Engineer: A histidine stands out on a largely hydrophobic face of this target, the DUF4258 domain-containing protein from the Parcubacteria group. I have a 76-residue helical minibinder for that face.

The target sequence is: MFFKYPQNDQRFIWTRHAIEKMKYYGLSEQKLRKLFYKHKREEEGIAPATIAIMNTVGSSKRPTEIWLMYQLTKDQKVKIITAWRYPGVSKKQEIPIPDDIMLTLQK

The starting binder is: SVEEEFEEEAKEYKDNEEAIILAAYFGFTKALIKRLKKARKSGKISSKEFRRKLRQYRRFQRKLLRKLKKLARRLQ

Co-folded model of the target and the binder:
């Protein structure tokens, strides 16, 4: 299945690393844009200007979380750092570690 | 410490996208370790579980440092 590459615009900058994660996890540009504007959790203080947000998808019997980590740039753009899926429901005080975050960096 | 080494090395590459990605993940691990220490102090996790997760997070930090050093060598 071919992956549709996201396009940078006035609001969003898609890093190469994030694109590789989108391909790995099957996360579309549309899905991540929706997540940015409407999410269940927002975790600040990850790193300077770095925020992690999450929403749930899937059924109540097989819930899955979709996570997005982004940085705000000086000119107020949203730089998409990484994205991942977590199979299940994370605890309120935890942010699940992506199992494969080193995959693209290994190349 | 691995944190001190990473932060010192990363200063040189603040504008490099790959280094920015590595630094974001490193900050993520620092936040996780802080939350882990808080959970241990409040008695929500055992000493054994705390040590196990701390080792896991430190291993990941060392992988990030290795990648940053490899990047630095390629950019020299």
């Amino acid at each position: 299945m071919f992956f549709k590459y996201p396009q940078n615009d006035q609001r969003f900058i898609w890093t190469r690393h994030a694109i590789e994660k989108m391909k790995y996890y099957g996360l579309s540009e549309q899905k991540l844009r929706k997540l940015f504007y409407k999410h269940k959790r927002e975790e600040e203080g990850i790193a300077p200007a770095t925020i992690a947000i999450m929403n749930t998808v899937g059924s109540s019997k097989r819930p899955t979380e979709i996570w997005l980590m982004y940085q705000l740039t000086k000119d107020q753009k949203v730089k998409i750092i990484t994205a991942w899926r977590y199979p299940g429901v994370s605890k309120k005080q935890e942010i699940p570690i992506p199992d494969d975050i080193m995959l693209t960096l290994q190349k | 410490s691995v944190e001190e080494e990473f932060e010192e090395e990363a200063k040189e590459y603040k504008d490099n996208e790959e280094a920015i990605i590595l630094a974001a993940y490193f900050g993520f691990t620092k936040a996780l370790i802080k939350r882990l220490k808080k959970a241990r102090k409040s008695g929500k996790i055992s000493s054994k579980e705390f040590r196990r997760k701390l080792r896991q997070y430190r291993r990941f930090q060392r992988k990030l440092l290795r990648k940053l050093k490899k990047l630095a060598r390629r950019l020299q």

How does it sit?

Analyst: Binder helix 2 runs from that histidine, target H17, across strand residues M69 and I81 to the loop carrying I95 and I97. Binder helix 3 meets target I101, M102 and L105. Every structure and outcome here is computed, with effects judged by a predicted interface score that no experiment has confirmed.

Engineer: Take the binder mutant L22A/A24R/Y57K/F60Y. L22 has no steady contact, A24 grazes target I46, M69, Q71 and I81, Y57 rests on target I97, and F60 on I101 and M102.

Analyst: It comes out far behind the start in the prediction, with no reliable placement. Arginine may crowd the small space at 24, and the helix 3 mutations put polar groups against hydrophobic residues, but their effects can't be separated.

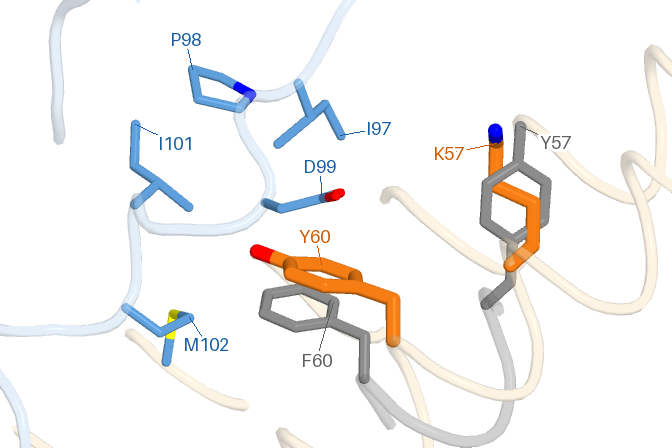
F60Y and Y57K near target I97, I101 and M102, with old side chains gray, new ones orange and target residues blue. Here and below, any dashes link polar atoms that lie close in one sampled model; the text goes by what most predictions agree on, which may be fewer bonds.

Engineer: What about Y25L? The tyrosine hydrogen-bonds to target H17 and T82 and leans on I101.

Analyst: That is inferior by the score. Leucine touches target M69 and I101, the binder shifts, and its F28 trades target I46 and P98 for G45 and A52. Losing the hydrogen bonds probably loosens this pose, so the start remains the current lead.

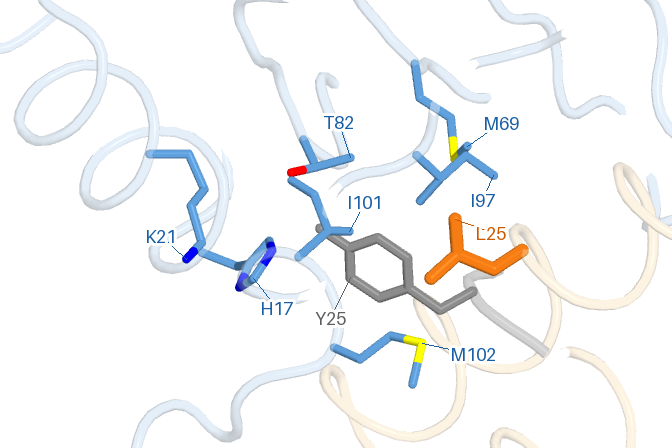
Y25L with target H17, M69, T82 and I101.

Engineer: And I21V/Y25F/F60M/L64P? I21 lies against target T15, H17 and I81, Y25 and F60 sit as before, and L64 has no steady partner.

Analyst: This mutant falls far behind in the prediction and has no dependable pose. Proline could disrupt helix 3, and phenylalanine lacks the hydrogen-bonding hydroxyl, though neither is isolated.

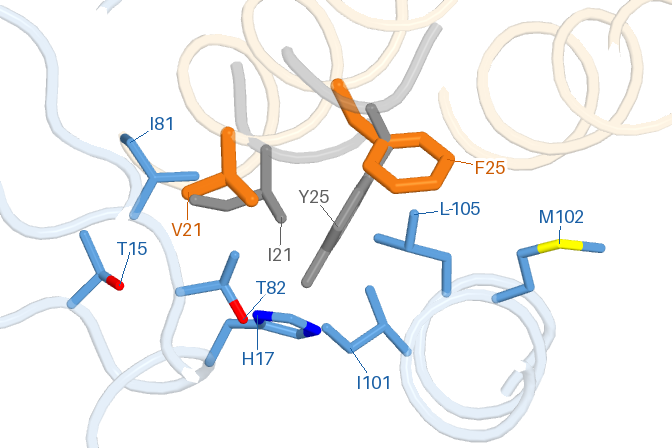
Y25F and I21V near target T15, H17, I81 and T82.

Engineer: How does E17N fare? The glutamate touches target T15 and hydrogen-bonds to the backbone of R16.

Analyst: It comes out far ahead in the prediction and becomes the current lead. Asparagine lies against target K79 and hydrogen-bonds to it. The binder shifts, bringing its I20 onto target I81, F28 onto I101 and L32 onto M102, while I21 leaves T15 and I81, and Y25 loses its bond to H17. The shorter, neutral side chain seems to permit a better seat for the whole helix.

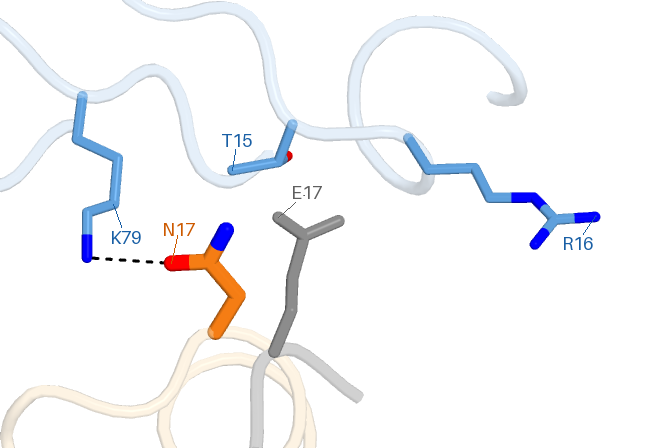
E17N with target T15, R16 and K79.

Engineer: From that lead, consider Y25K/G27L/F28W/L32F. Y25 touches target H17 and I101, G27 skims I46, and L32 meets I97 and M102. F28 nestles among target I46, M69, W84, I97, P98 and I101.

Analyst: By the score it is far inferior, and its position is uncertain. Enlarging residues 27, 28 and 32 together may overfill the hydrophobic patch, and the lysine could contribute too.

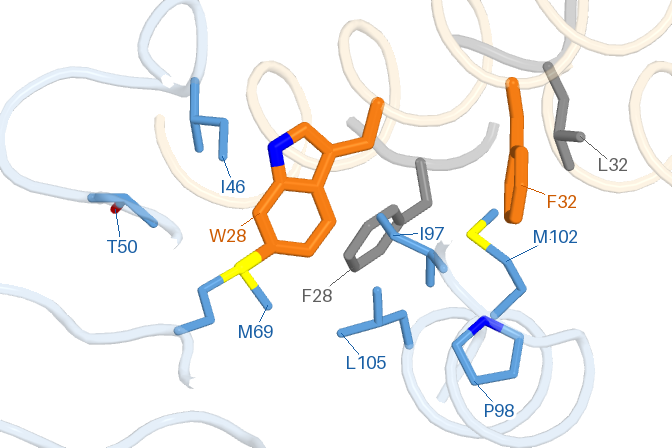
F28W and L32F near target I46, M69, I97 and M102.

Engineer: What if L32F alone replaces that leucine on target I97 and M102?

Analyst: The prediction puts it far behind. Phenylalanine keeps target I97 but loses M102. Binder Y25 regains its bond to H17, yet F28 loses target I97, Q56 its bond to the L105 backbone, and F60 its contact with T104. The rigid ring probably fits less well than leucine.

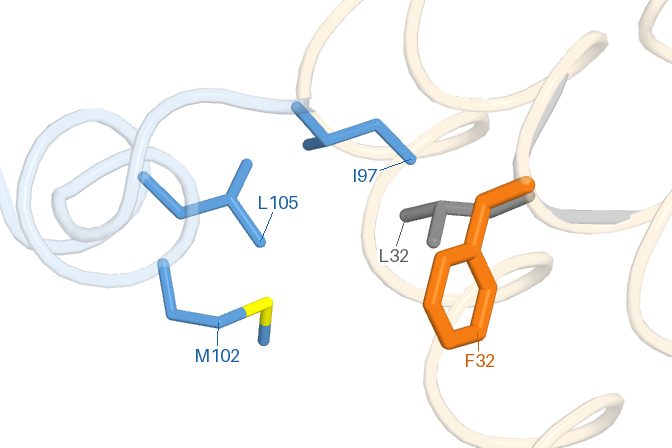
L32F with target I97, M102 and L105.

Engineer: Then I21V by itself, where the isoleucine now touches only target H17?

Analyst: It is about level by the score, so the current lead stays. Valine still reaches H17, which suggests the extra carbon matters little in this pose.

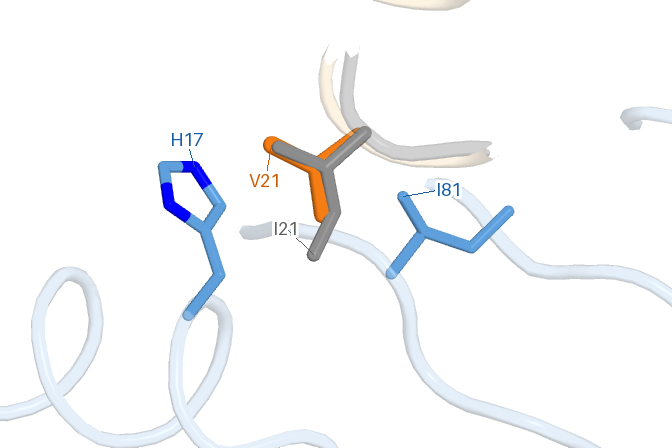
I21V with target H17 and I81.

Engineer: How about V2E/I20V/Y25E/R35Q? V2 has no steady contact, I20 rests on target Q71 and I81, and Y25 on H17 and I101. R35 lies along target I97 and hydrogen-bonds to the I95 backbone.

Analyst: This one is superior by the score, and all four mutations carry forward into the current lead. E2 stays free, V20 keeps target I81, E25 only brushes H17 and I101, and Q35 keeps I97. The backbones of binder K14 and D15 now hydrogen-bond to target Q71 and K79, and binder A23 meets target A47, though F28 loses M69. Smaller side chains may let the binder's loop settle closer, but no single mutation can take the credit.

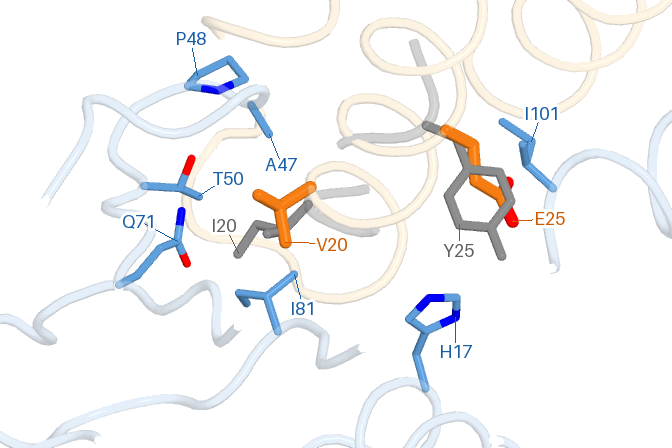
I20V and Y25E near target H17, Q71, I81 and I101.

Engineer: What does L32F do on this background? The leucine still contacts target I97 and M102.

Analyst: It comes out behind in the prediction. The ring keeps both partners and adds target L105, so contacts alone don't explain the loss. Both backgrounds suggest that leucine's shape suits the spot better.

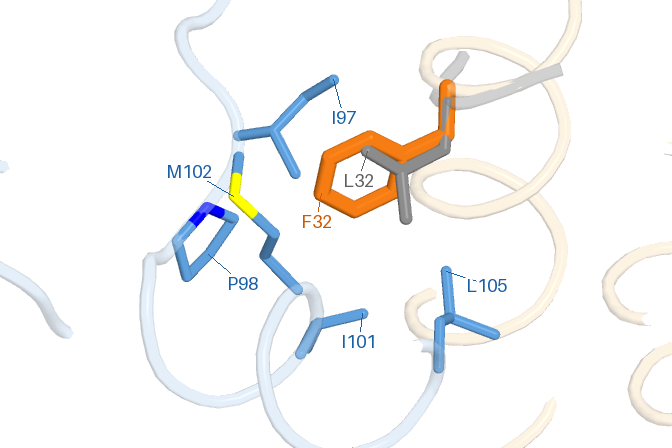
L32F with target I97, M102 and L105.

Engineer: Take K11P/A31G/Q35N/Q56M. K11 lies on target P48, A31 and Q35 on I97, and Q56 touches L105 and hydrogen-bonds to its backbone.

Analyst: The score rates it far inferior. The binder shifts, P11 loses steady contact, G31 and N35 hardly reach target I97, and M56 only grazes L105. Methionine can't supply that hydrogen bond, and proline and glycine tend to weaken helices, so several causes are plausible.

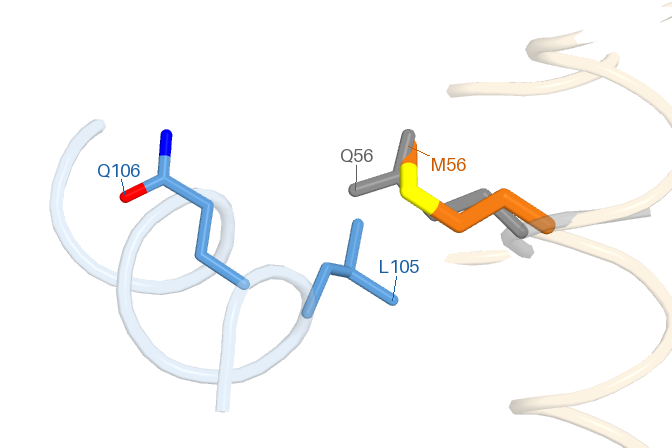
Q56M with target L105 and Q106.

Engineer: And S47K, at a helix 3 serine with no steady target contact?

Analyst: The prediction is essentially unchanged, and the mutation isn't kept. Lysine finds no partner either, although binder L32 picks up target I101. The position probably lies outside the interface.

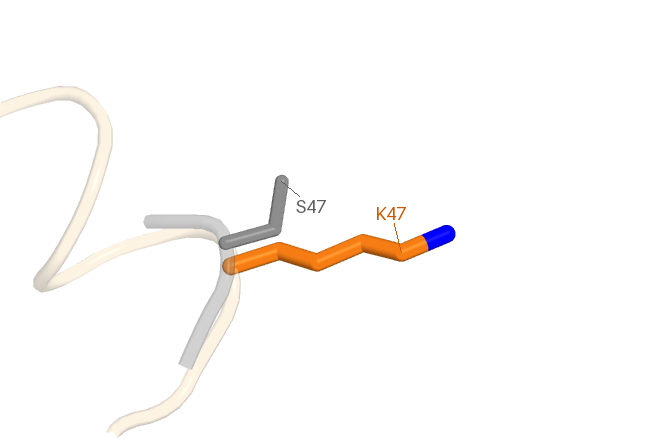
S47K, with no target residue close enough to draw.

Engineer: What about K14L/D15Y/A23F/A31I? K14 and D15 make backbone hydrogen bonds to target Q71 and K79, A23 touches target A47, and A31 touches I97.

Analyst: It is inferior by the score. The old contacts all survive, while L14 and F23 add target P48, and Y15 adds A49 and Q71. The contacts don't account for the result, but extra hydrophobic bulk is no gain in this combination.

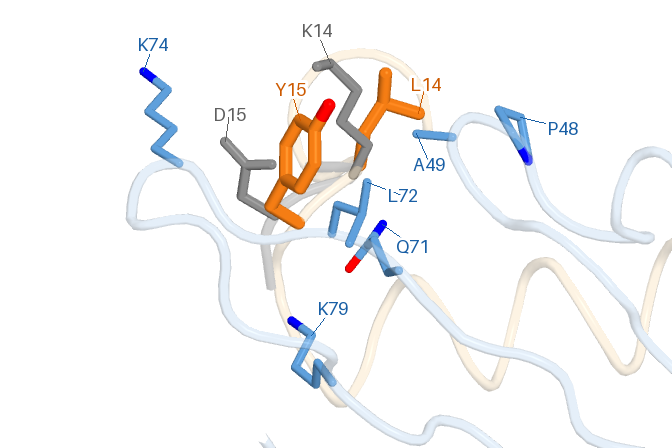
D15Y and K14L near target P48, A49, Q71 and K79.

Engineer: Consider D15T/A24G/Q56L/F60L. D15 has its backbone bond to target K79, and A24 lightly touches I46, A47 and M69. Q56 bonds to the target's L105 backbone, and F60 covers T104 and L105.

Analyst: That lands far behind in the prediction, without a trustworthy pose. The leucines remove a hydrogen-bonding group and an aromatic ring facing the target's terminal helix, and glycine may loosen binder helix 2. Any of these could matter.

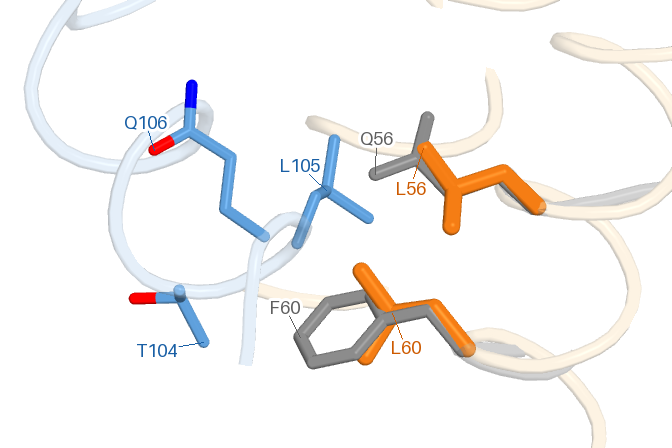
F60L and Q56L near target T104, L105 and Q106, with the mutant laid onto the current lead's pose.

Engineer: How does A10N do? That helix 1 alanine just brushes target P48.

Analyst: It is far inferior by the score, and the binder can't be placed with confidence. So light a contact doesn't explain this. Asparagine may be too large or polar here, or may destabilize the helix.

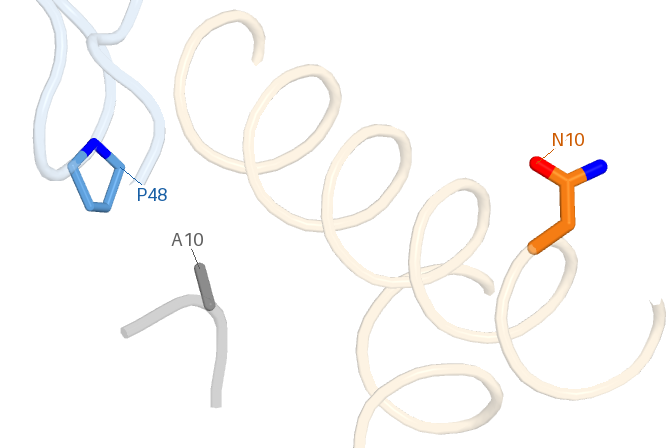
A10N beside target P48, with the mutant laid onto the current lead's pose.

Engineer: And V20T/I21R/G27S/F28Q? V20 sits on target I81, I21 on H17, G27 close to I46, and F28 among I46, W84, I97 and P98.

Analyst: In the prediction it comes out far behind, with no settled pose. Every replacement makes the contact face more polar. Losing the F28 ring from its hydrophobic pocket is a likely cause, though it isn't tested alone.

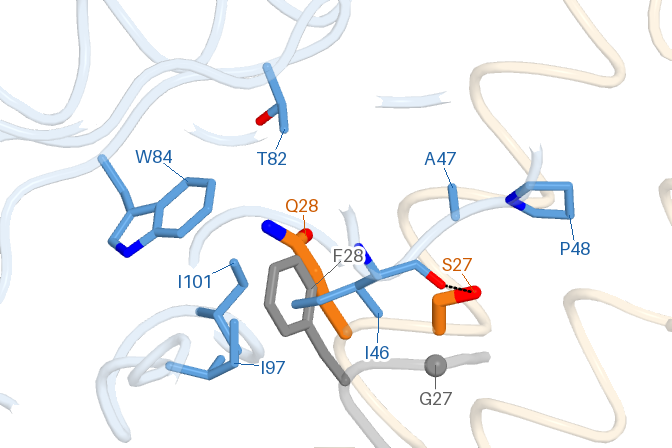
F28Q and G27S near target I46, W84 and I97.

Engineer: What of K11R/I21M/A23P/Q56E? The original residues touch target P48, H17, A47 and L105 respectively, with Q56 also bonding to the backbone.

Analyst: By the score it is far inferior, and no reliable pose emerges. Proline may distort helix 2, and glutamate can't donate a hydrogen bond as glutamine can, but the blame can't be assigned.

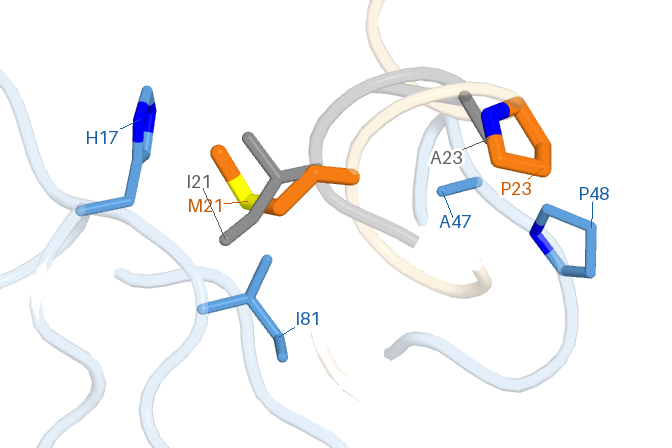
I21M and A23P near target H17, A47 and P48, with the mutant laid onto the current lead's pose.

Engineer: Then E25Q, where the glutamate only brushes target H17 and I101?

Analyst: It comes out far behind in the prediction, and the pose becomes uncertain. The contacts offer no explanation. Glutamine is nearly the same size, so the negative charge may matter in this background, perhaps through longer-range attraction to the lysine- and arginine-rich target.

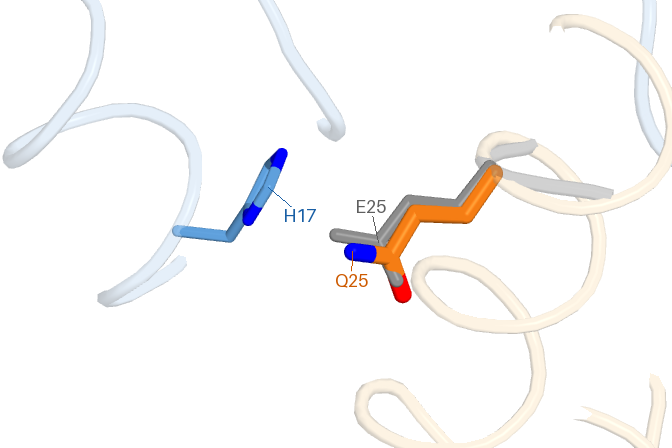
E25Q beside target H17, with the mutant laid onto the current lead's pose.

Engineer: Which design is best overall?

Analyst: The one carrying V2E/E17N/I20V/Y25E/R35Q. It is far superior to the start by the score, and its predicted interface is confident.

Its sequence is: SEEEEFEEEAKEYKDNNEAVILAAEFGFTKALIKQLKKARKSGKISSKEFRRKLRQYRRFQRKLLRKLKKLARRLQ

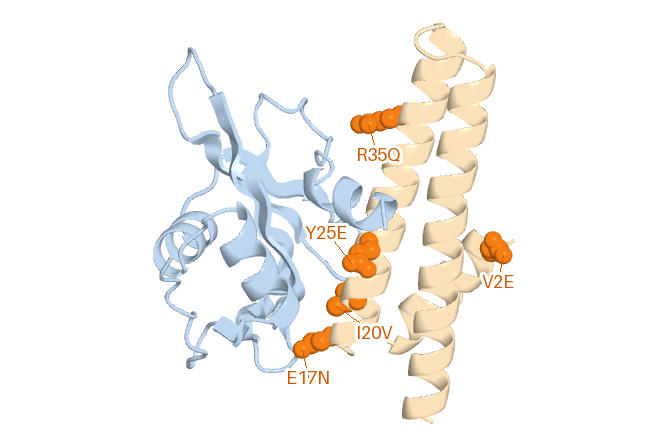
The final complex, with the target pale blue, the binder pale orange and side chains that differ from the start shown as orange spheres.

Engineer: So what does this target want from a binder?

Analyst: The predictions favor a hydrophobic center, with binder F28 against target I46, W84, I97 and P98, leucine at 32 against I97 and M102, and A31 and Q35 alongside I97. At one end they favor asparagine at 17 bonding to target K79, with backbone bonds from binder 14 and 15 to target Q71 and K79. Modest aliphatic side chains at 20 and 21 cover target I81 and H17. At the other end, binder Q56, Y57 and F60 gather around target L105, although none is tested alone.

In the best design, the predictions also favor alanine over asparagine at 10 and glutamate over glutamine at 25, however light their contacts look. They disfavor phenylalanine at 32 and, on the weaker evidence of combined mutations, helix prolines, a more polar center and added bulk along the contact face.